Interviewer: The starting design is a 66-residue minibinder: NERLRTAREMLADPGYEMKPFVFWNILRYLKRAGETELARRMMDKARRQLSAEEVERLERAYIAMQ

Its target is a thioredoxin from Cyanophyceae: MMLSVNNHNFSHVVLESPNPVLVNFWAPWCGLCLLINPFLHKIQNEWDGPLEVVSINADQNFQLANTYRLKNLPTLILFNEGKIIHRIEEIKGRDELIQQLHCVKVNSLPKSA

The two are predicted to dock like this:
Amino acid sequence: MMLSVNNHNFSHVVLESPNPVLVNFWAPWCGLCLLINPFLHKIQNEWDGPLEVVSINADQNFQLANTYRLKNLPTLILFNEGKIIHRIEEIKGRDELIQQLHCVKVNSLPKSA
Amino acid sequence: NERLRTAREMLADPGYEMKPFVFWNILRYLKRAGETELARRMMDKARRQLSAEEVERLERAYIAMQ
Repeated sequence: MMLSVNNHNFSHVVLESPNPVLVNFWAPWCGLCLLINPFLHKIQNEWDGPLEVVSINADQNFQLANTYRLKNLPTLILFNEGKIIHRIEEIKGRDELIQQLHCVKVNSLPKSA
Repeated sequence: NERLRTAREMLADPGYEMKPFVFWNILRYLKRAGETELARRMMDKARRQLSAEEVERLERAYIAMQ
């Protein structure tokens, strides 16, 4: 089960994490959001090194949705060392999500440490 | 309720800027919750912060919401 994050635990789970964190913003009314959940677990398993994958229900966390300037769902944000290193939004379907996550994985590999 | 409290806090700070999607999401919640007066206040906030085109889309979406 993917860890659910909210306003109260966001800072310590996401911003203060020693590992990269892929944050998945979703909502129950978002069909594409529900379709991609199993794939996110696959990405976590295939990542080089540790990756935390967490979810934030945008219907339950208006302030977080506003802080990160959501335009649509799903929105995925990769954090590392408390900073955004990649953002995936305006996803039209599962194939586009897979392609963009592949690009994030390649570009996020450290070249010098 | 946490969501209702959050909506009130966002209204209480006139300088707190919000994006169209967040306005839409909160208005959807407020309409479903029967919070007509808070929804009116939220739409007024949107009119002060968003472009006329964005407000037009938001108002149309609000009318169509279930």

How do they fit together?

Designer: Every structure and binding effect here is computed, not measured. The binder's first two helices surround the target's Phe62 with Arg3, Thr6, Met10, Asn25, Ile26 and Tyr29. The loop between those helices holds target Asn66, while binder Phe21 lies against target Trp29, Leu70, Lys71 and Leu73.

Interviewer: Does binding survive leucine in place of the binder's Phe21, together with valine in place of its Tyr29?

Designer: No, it is predicted to weaken sharply, and no reliable pose emerges. Two aromatic rings that touch the target give way to smaller side chains, and this design cannot separate their effects.

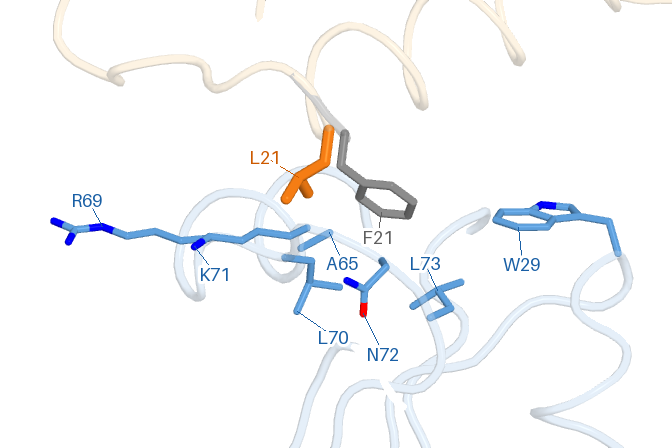
Leucine in place of Phe21, overlaid on the earlier pose near target Trp29 and Leu70, with the old side chain gray, the new one orange and target residues blue. The close-ups each come from a single predicted structure, whose polar contacts are dashed; the text follows the consensus of the predictions, so the two can differ.

Interviewer: Does leucine in place of Ile26 strengthen or weaken the complex?

Designer: It greatly weakens the modelled complex, leaving its arrangement uncertain. Isoleucine rests against target Phe62. Leucine is equally large but branches farther from the backbone, so shape may be the problem.

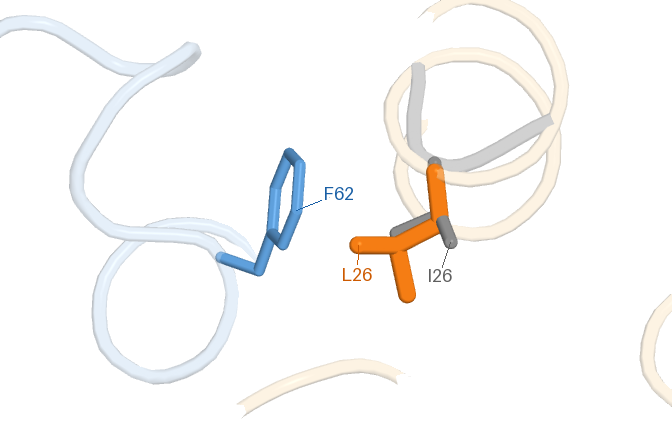
Leucine in place of Ile26, overlaid on the earlier pose beside target Phe62.

Interviewer: What follows from arginine in place of Trp24?

Designer: Improvement, in the prediction, so it carries forward. The tryptophan touches target Trp29, whereas arginine finds no lasting partner, and binder Asn25 loses its hydrogen bond to the backbone of target Ala58. These contacts don't explain the gain.

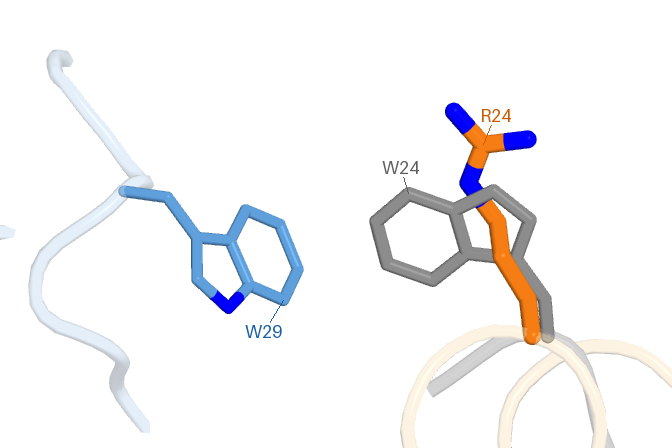
Arginine in place of Trp24, with target Trp29.

Interviewer: Your verdict on phenylalanine in place of Met10: tighter, looser or the same?

Designer: Much looser than the best design so far, by prediction, with no dependable pose. Flexible methionine fits against target Phe62 and Gln63, where a rigid ring may be unable to settle.

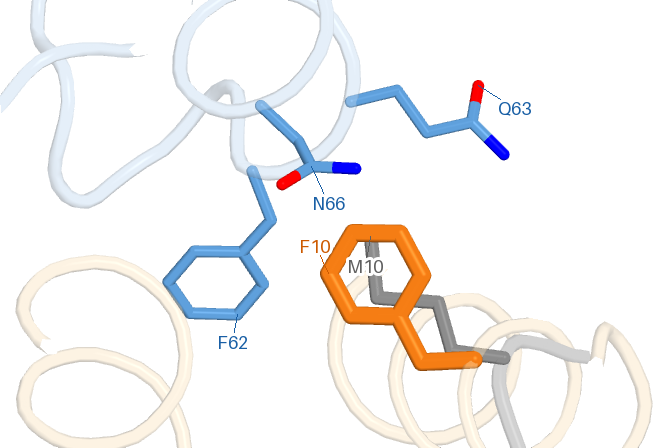
Phenylalanine in place of Met10, overlaid on the earlier pose near target Phe62 and Gln63.

Interviewer: Does binding stay intact with histidine in place of Tyr16?

Designer: No, predicted binding falls steeply. Histidine keeps the hydrogen bond to target Asn66 but loses tyrosine's packing there, and binder Met10 trades target Gln63 for Asn66. The hydrogen bond alone seems insufficient.

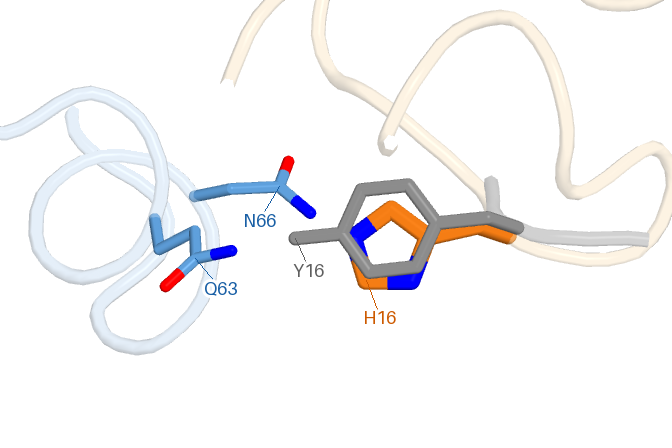
Histidine in place of Tyr16, with target Gln63 and Asn66.

Interviewer: Is the complex stronger or weaker with leucine in place of Phe21 on its own?

Designer: Weaker, as modelled. Leucine still touches the target loop from Leu70 to Leu73 but no longer reaches target Trp29. The larger ring probably helps by spanning both surfaces.

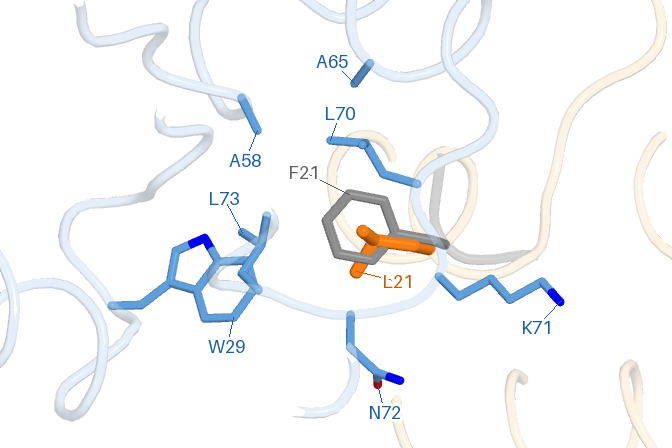
Leucine in place of Phe21, with target Trp29 and Leu70 through Leu73.

Interviewer: How would you sum up glutamine in place of Asn25, plus valine in place of Ile26?

Designer: A predicted improvement, and both join Arg24 in the best design so far. Asparagine only grazes the target, while the longer glutamine lies against its Trp29 and Phe62 and hydrogen-bonds to its Asp59. Valine keeps isoleucine's contact with Phe62, though binder Met10 loses target Gln63. Neither mutation can take the credit alone.

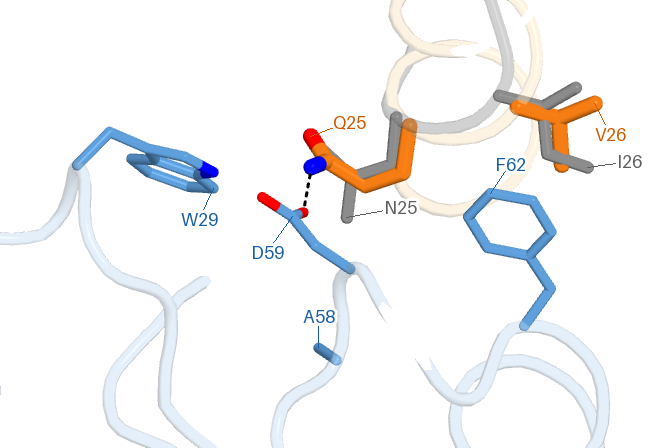
Glutamine in place of Asn25 and valine in place of Ile26, with target Trp29, Asp59 and Phe62.

Interviewer: Tighter, looser or the same with asparagine in place of Phe21?

Designer: Far looser is the expectation, and the binder has no convincing placement. A small polar amide is presumably a poor substitute for a ring reaching from target Trp29 to Leu73.

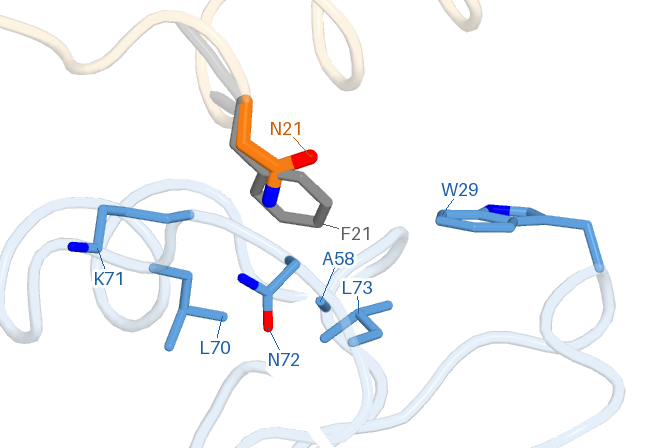
Asparagine in place of Phe21, overlaid on the earlier pose near target Trp29 and Leu73.

Interviewer: Does binding withstand histidine in place of Met18?

Designer: No, computed binding drops heavily, without a trustworthy pose. Methionine lies against target Asn66, and a stiffer, more polar ring may disturb that fit.

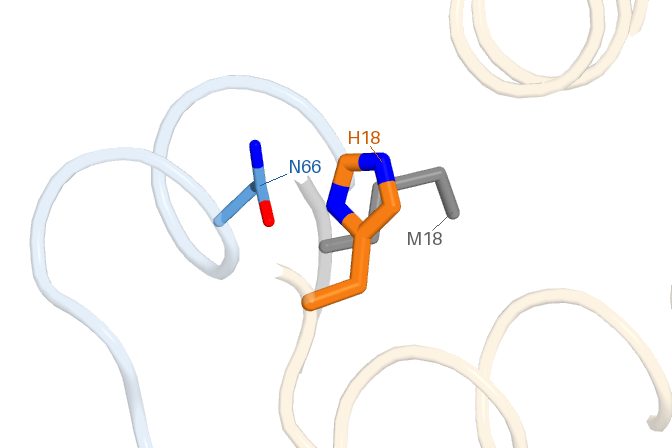
Histidine in place of Met18, with target Asn66.

Interviewer: Does glutamate in place of Val22 strengthen or weaken the complex?

Designer: It weakens it severely in the prediction, and no clear binding mode remains. Valine sits against target Ala65 and Asn66, so glutamate probably forces a charge into a tight space.

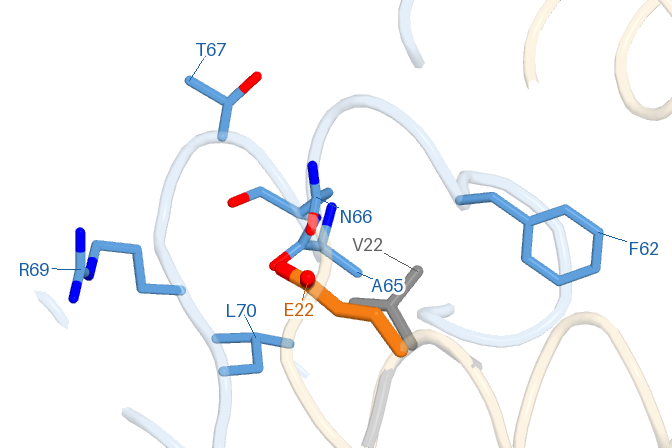
Glutamate in place of Val22, overlaid on the earlier pose near target Ala65 and Asn66.

Interviewer: What is the effect of alanine in place of Val22?

Designer: None, or nearly none, on predicted binding, so valine stays. Alanine keeps target Asn66 and loses Ala65, which binder Phe21 picks up, while binder Thr6 and Met10 gain target Gln63. Those contacts may compensate for the smaller side chain.

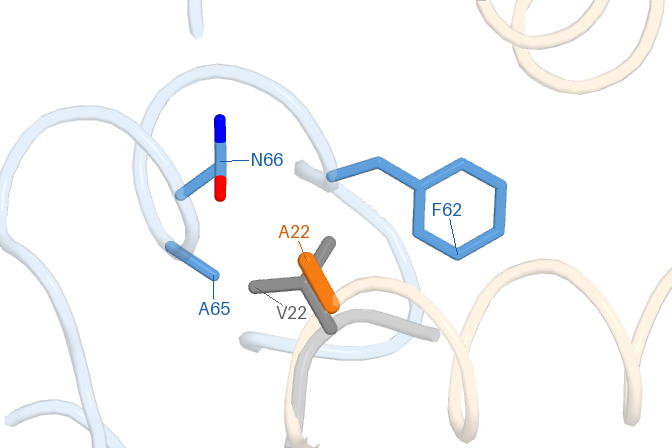
Alanine in place of Val22, with target Ala65 and Asn66.

Interviewer: What is the verdict on serine in place of Lys19, with phenylalanine in place of Tyr29?

Designer: About the same computed binding, and neither is kept. Serine gives up lysine's contact with the like-charged target Arg69, retains the backbone hydrogen bond to target Asn66 and adds a bond to the backbone of target Leu70. Phenylalanine touches target Phe62 as tyrosine does. Gains and losses could be cancelling.

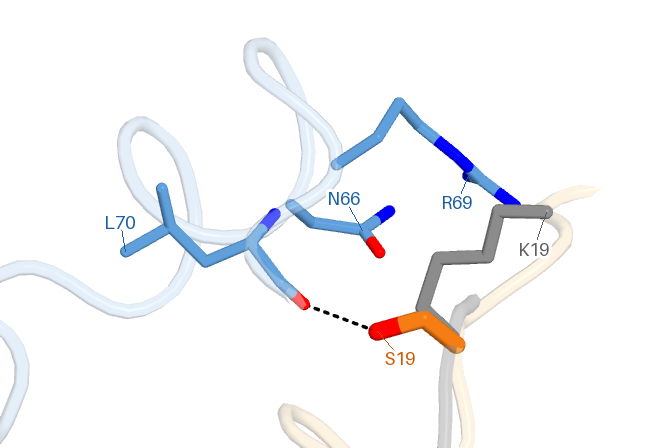
Serine in place of Lys19, with target Asn66, Arg69 and Leu70.

Interviewer: Does binding survive phenylalanine in place of Tyr16 intact?

Designer: No, it is expected to weaken. The ring still rests on target Asn66, but the hydrogen bond goes with the hydroxyl. Taken with the histidine result, this suggests tyrosine is valuable for supplying both interactions.

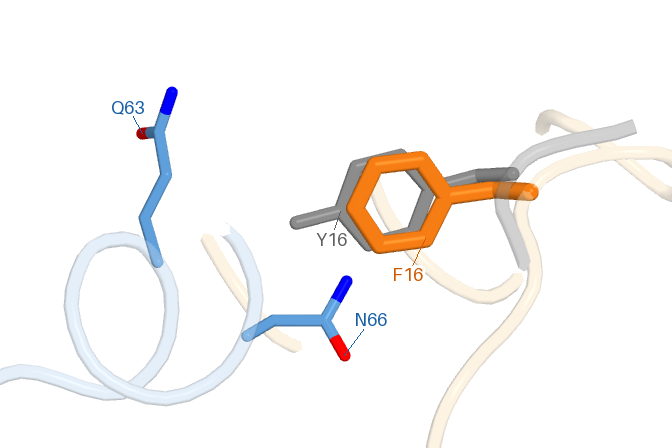
Phenylalanine in place of Tyr16, with target Gln63 and Asn66.

Interviewer: Stronger or weaker with phenylalanine in place of Val22?

Designer: Much weaker, as modelled, with no credible pose. The space against target Ala65 and Asn66 accepts valine or alanine but apparently has no room for a ring.

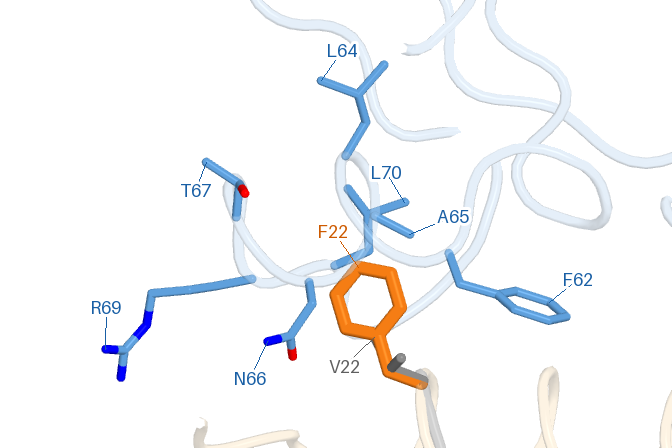
Phenylalanine in place of Val22, overlaid on the earlier pose near target Ala65 and Asn66.

Interviewer: A verdict on valine in place of Lys19?

Designer: Improvement, by prediction, making this the best design so far. Valine preserves the backbone hydrogen bond to target Asn66 and the packing against target Arg69, probably helping by removing a positive charge beside that arginine. Binder Thr6 and Met10 also gain contact with target Gln63, and binder Glu9 hydrogen-bonds to it.

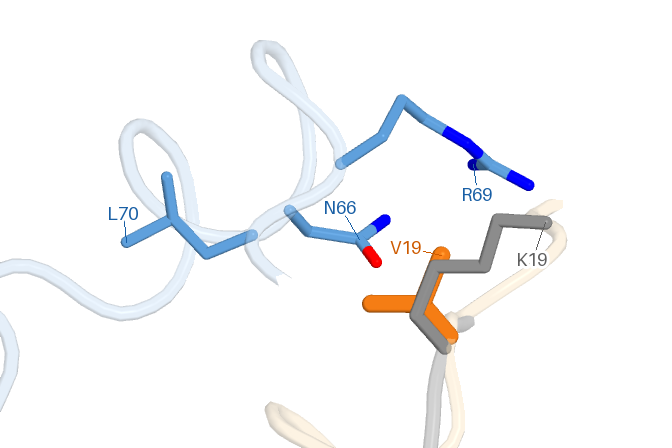
Valine in place of Lys19, with target Asn66 and Arg69.

Interviewer: And serine in place of Val19: tighter, looser or the same?

Designer: Looser in the prediction, so valine stays. The backbone bond to target Asn66 persists, but the packing against target Arg69 disappears, as does binder Glu9's bond to target Gln63. Being uncharged seems to be only part of valine's advantage.

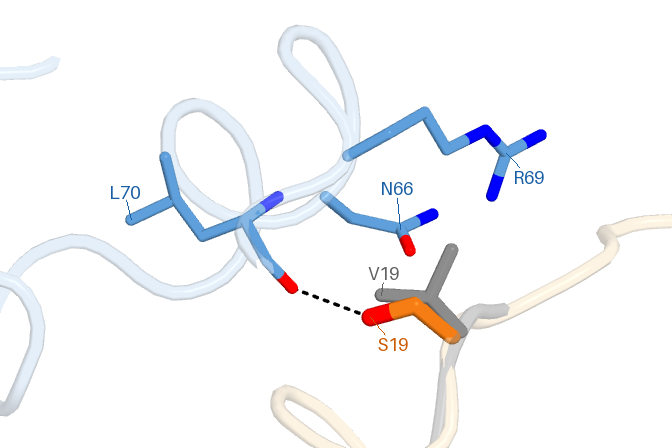
Serine in place of Val19, with target Asn66 and Arg69.

Interviewer: Which design is best overall?

Designer: The one carrying Val19, Arg24, Gln25 and Val26, which has a confidently modelled interface and is predicted to bind far better than the start: NERLRTAREMLADPGYEMVPFVFRQVLRYLKRAGETELARRMMDKARRQLSAEEVERLERAYIAMQ

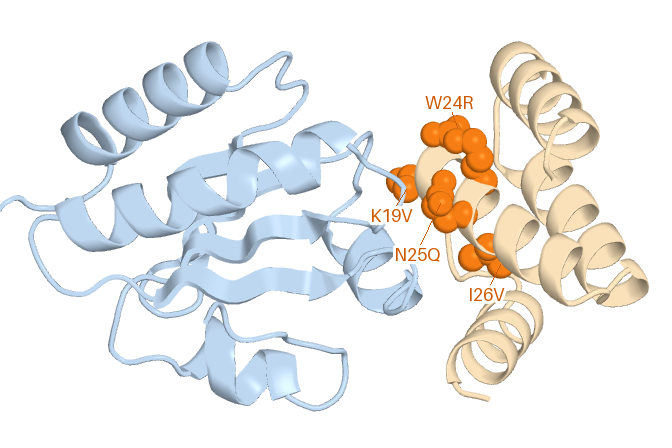
The final complex, with the target pale blue, the binder pale orange and the mutated side chains Val19, Arg24, Gln25 and Val26 as orange spheres.

Interviewer: So what does this target want from a binder?

Designer: The predictions favor a close fit around its Phe62 and Asn66. Near Phe62, that means flexible methionine at binder position 10 and the pairing of Gln25 with Val26. Near Asn66, it means binder Tyr16 with both ring and hydroxyl, Met18, and a small nonpolar residue at 22. They also favor phenylalanine at 21 to bridge target Trp29 and the Leu70 loop, an uncharged side chain at 19 that packs against target Arg69, and arginine over tryptophan at 24.

They argue against bulk or negative charge at binder position 22, smaller or polar residues at 21, histidine at 16 or 18, phenylalanine at 10, and even the seemingly mild leucine at 26.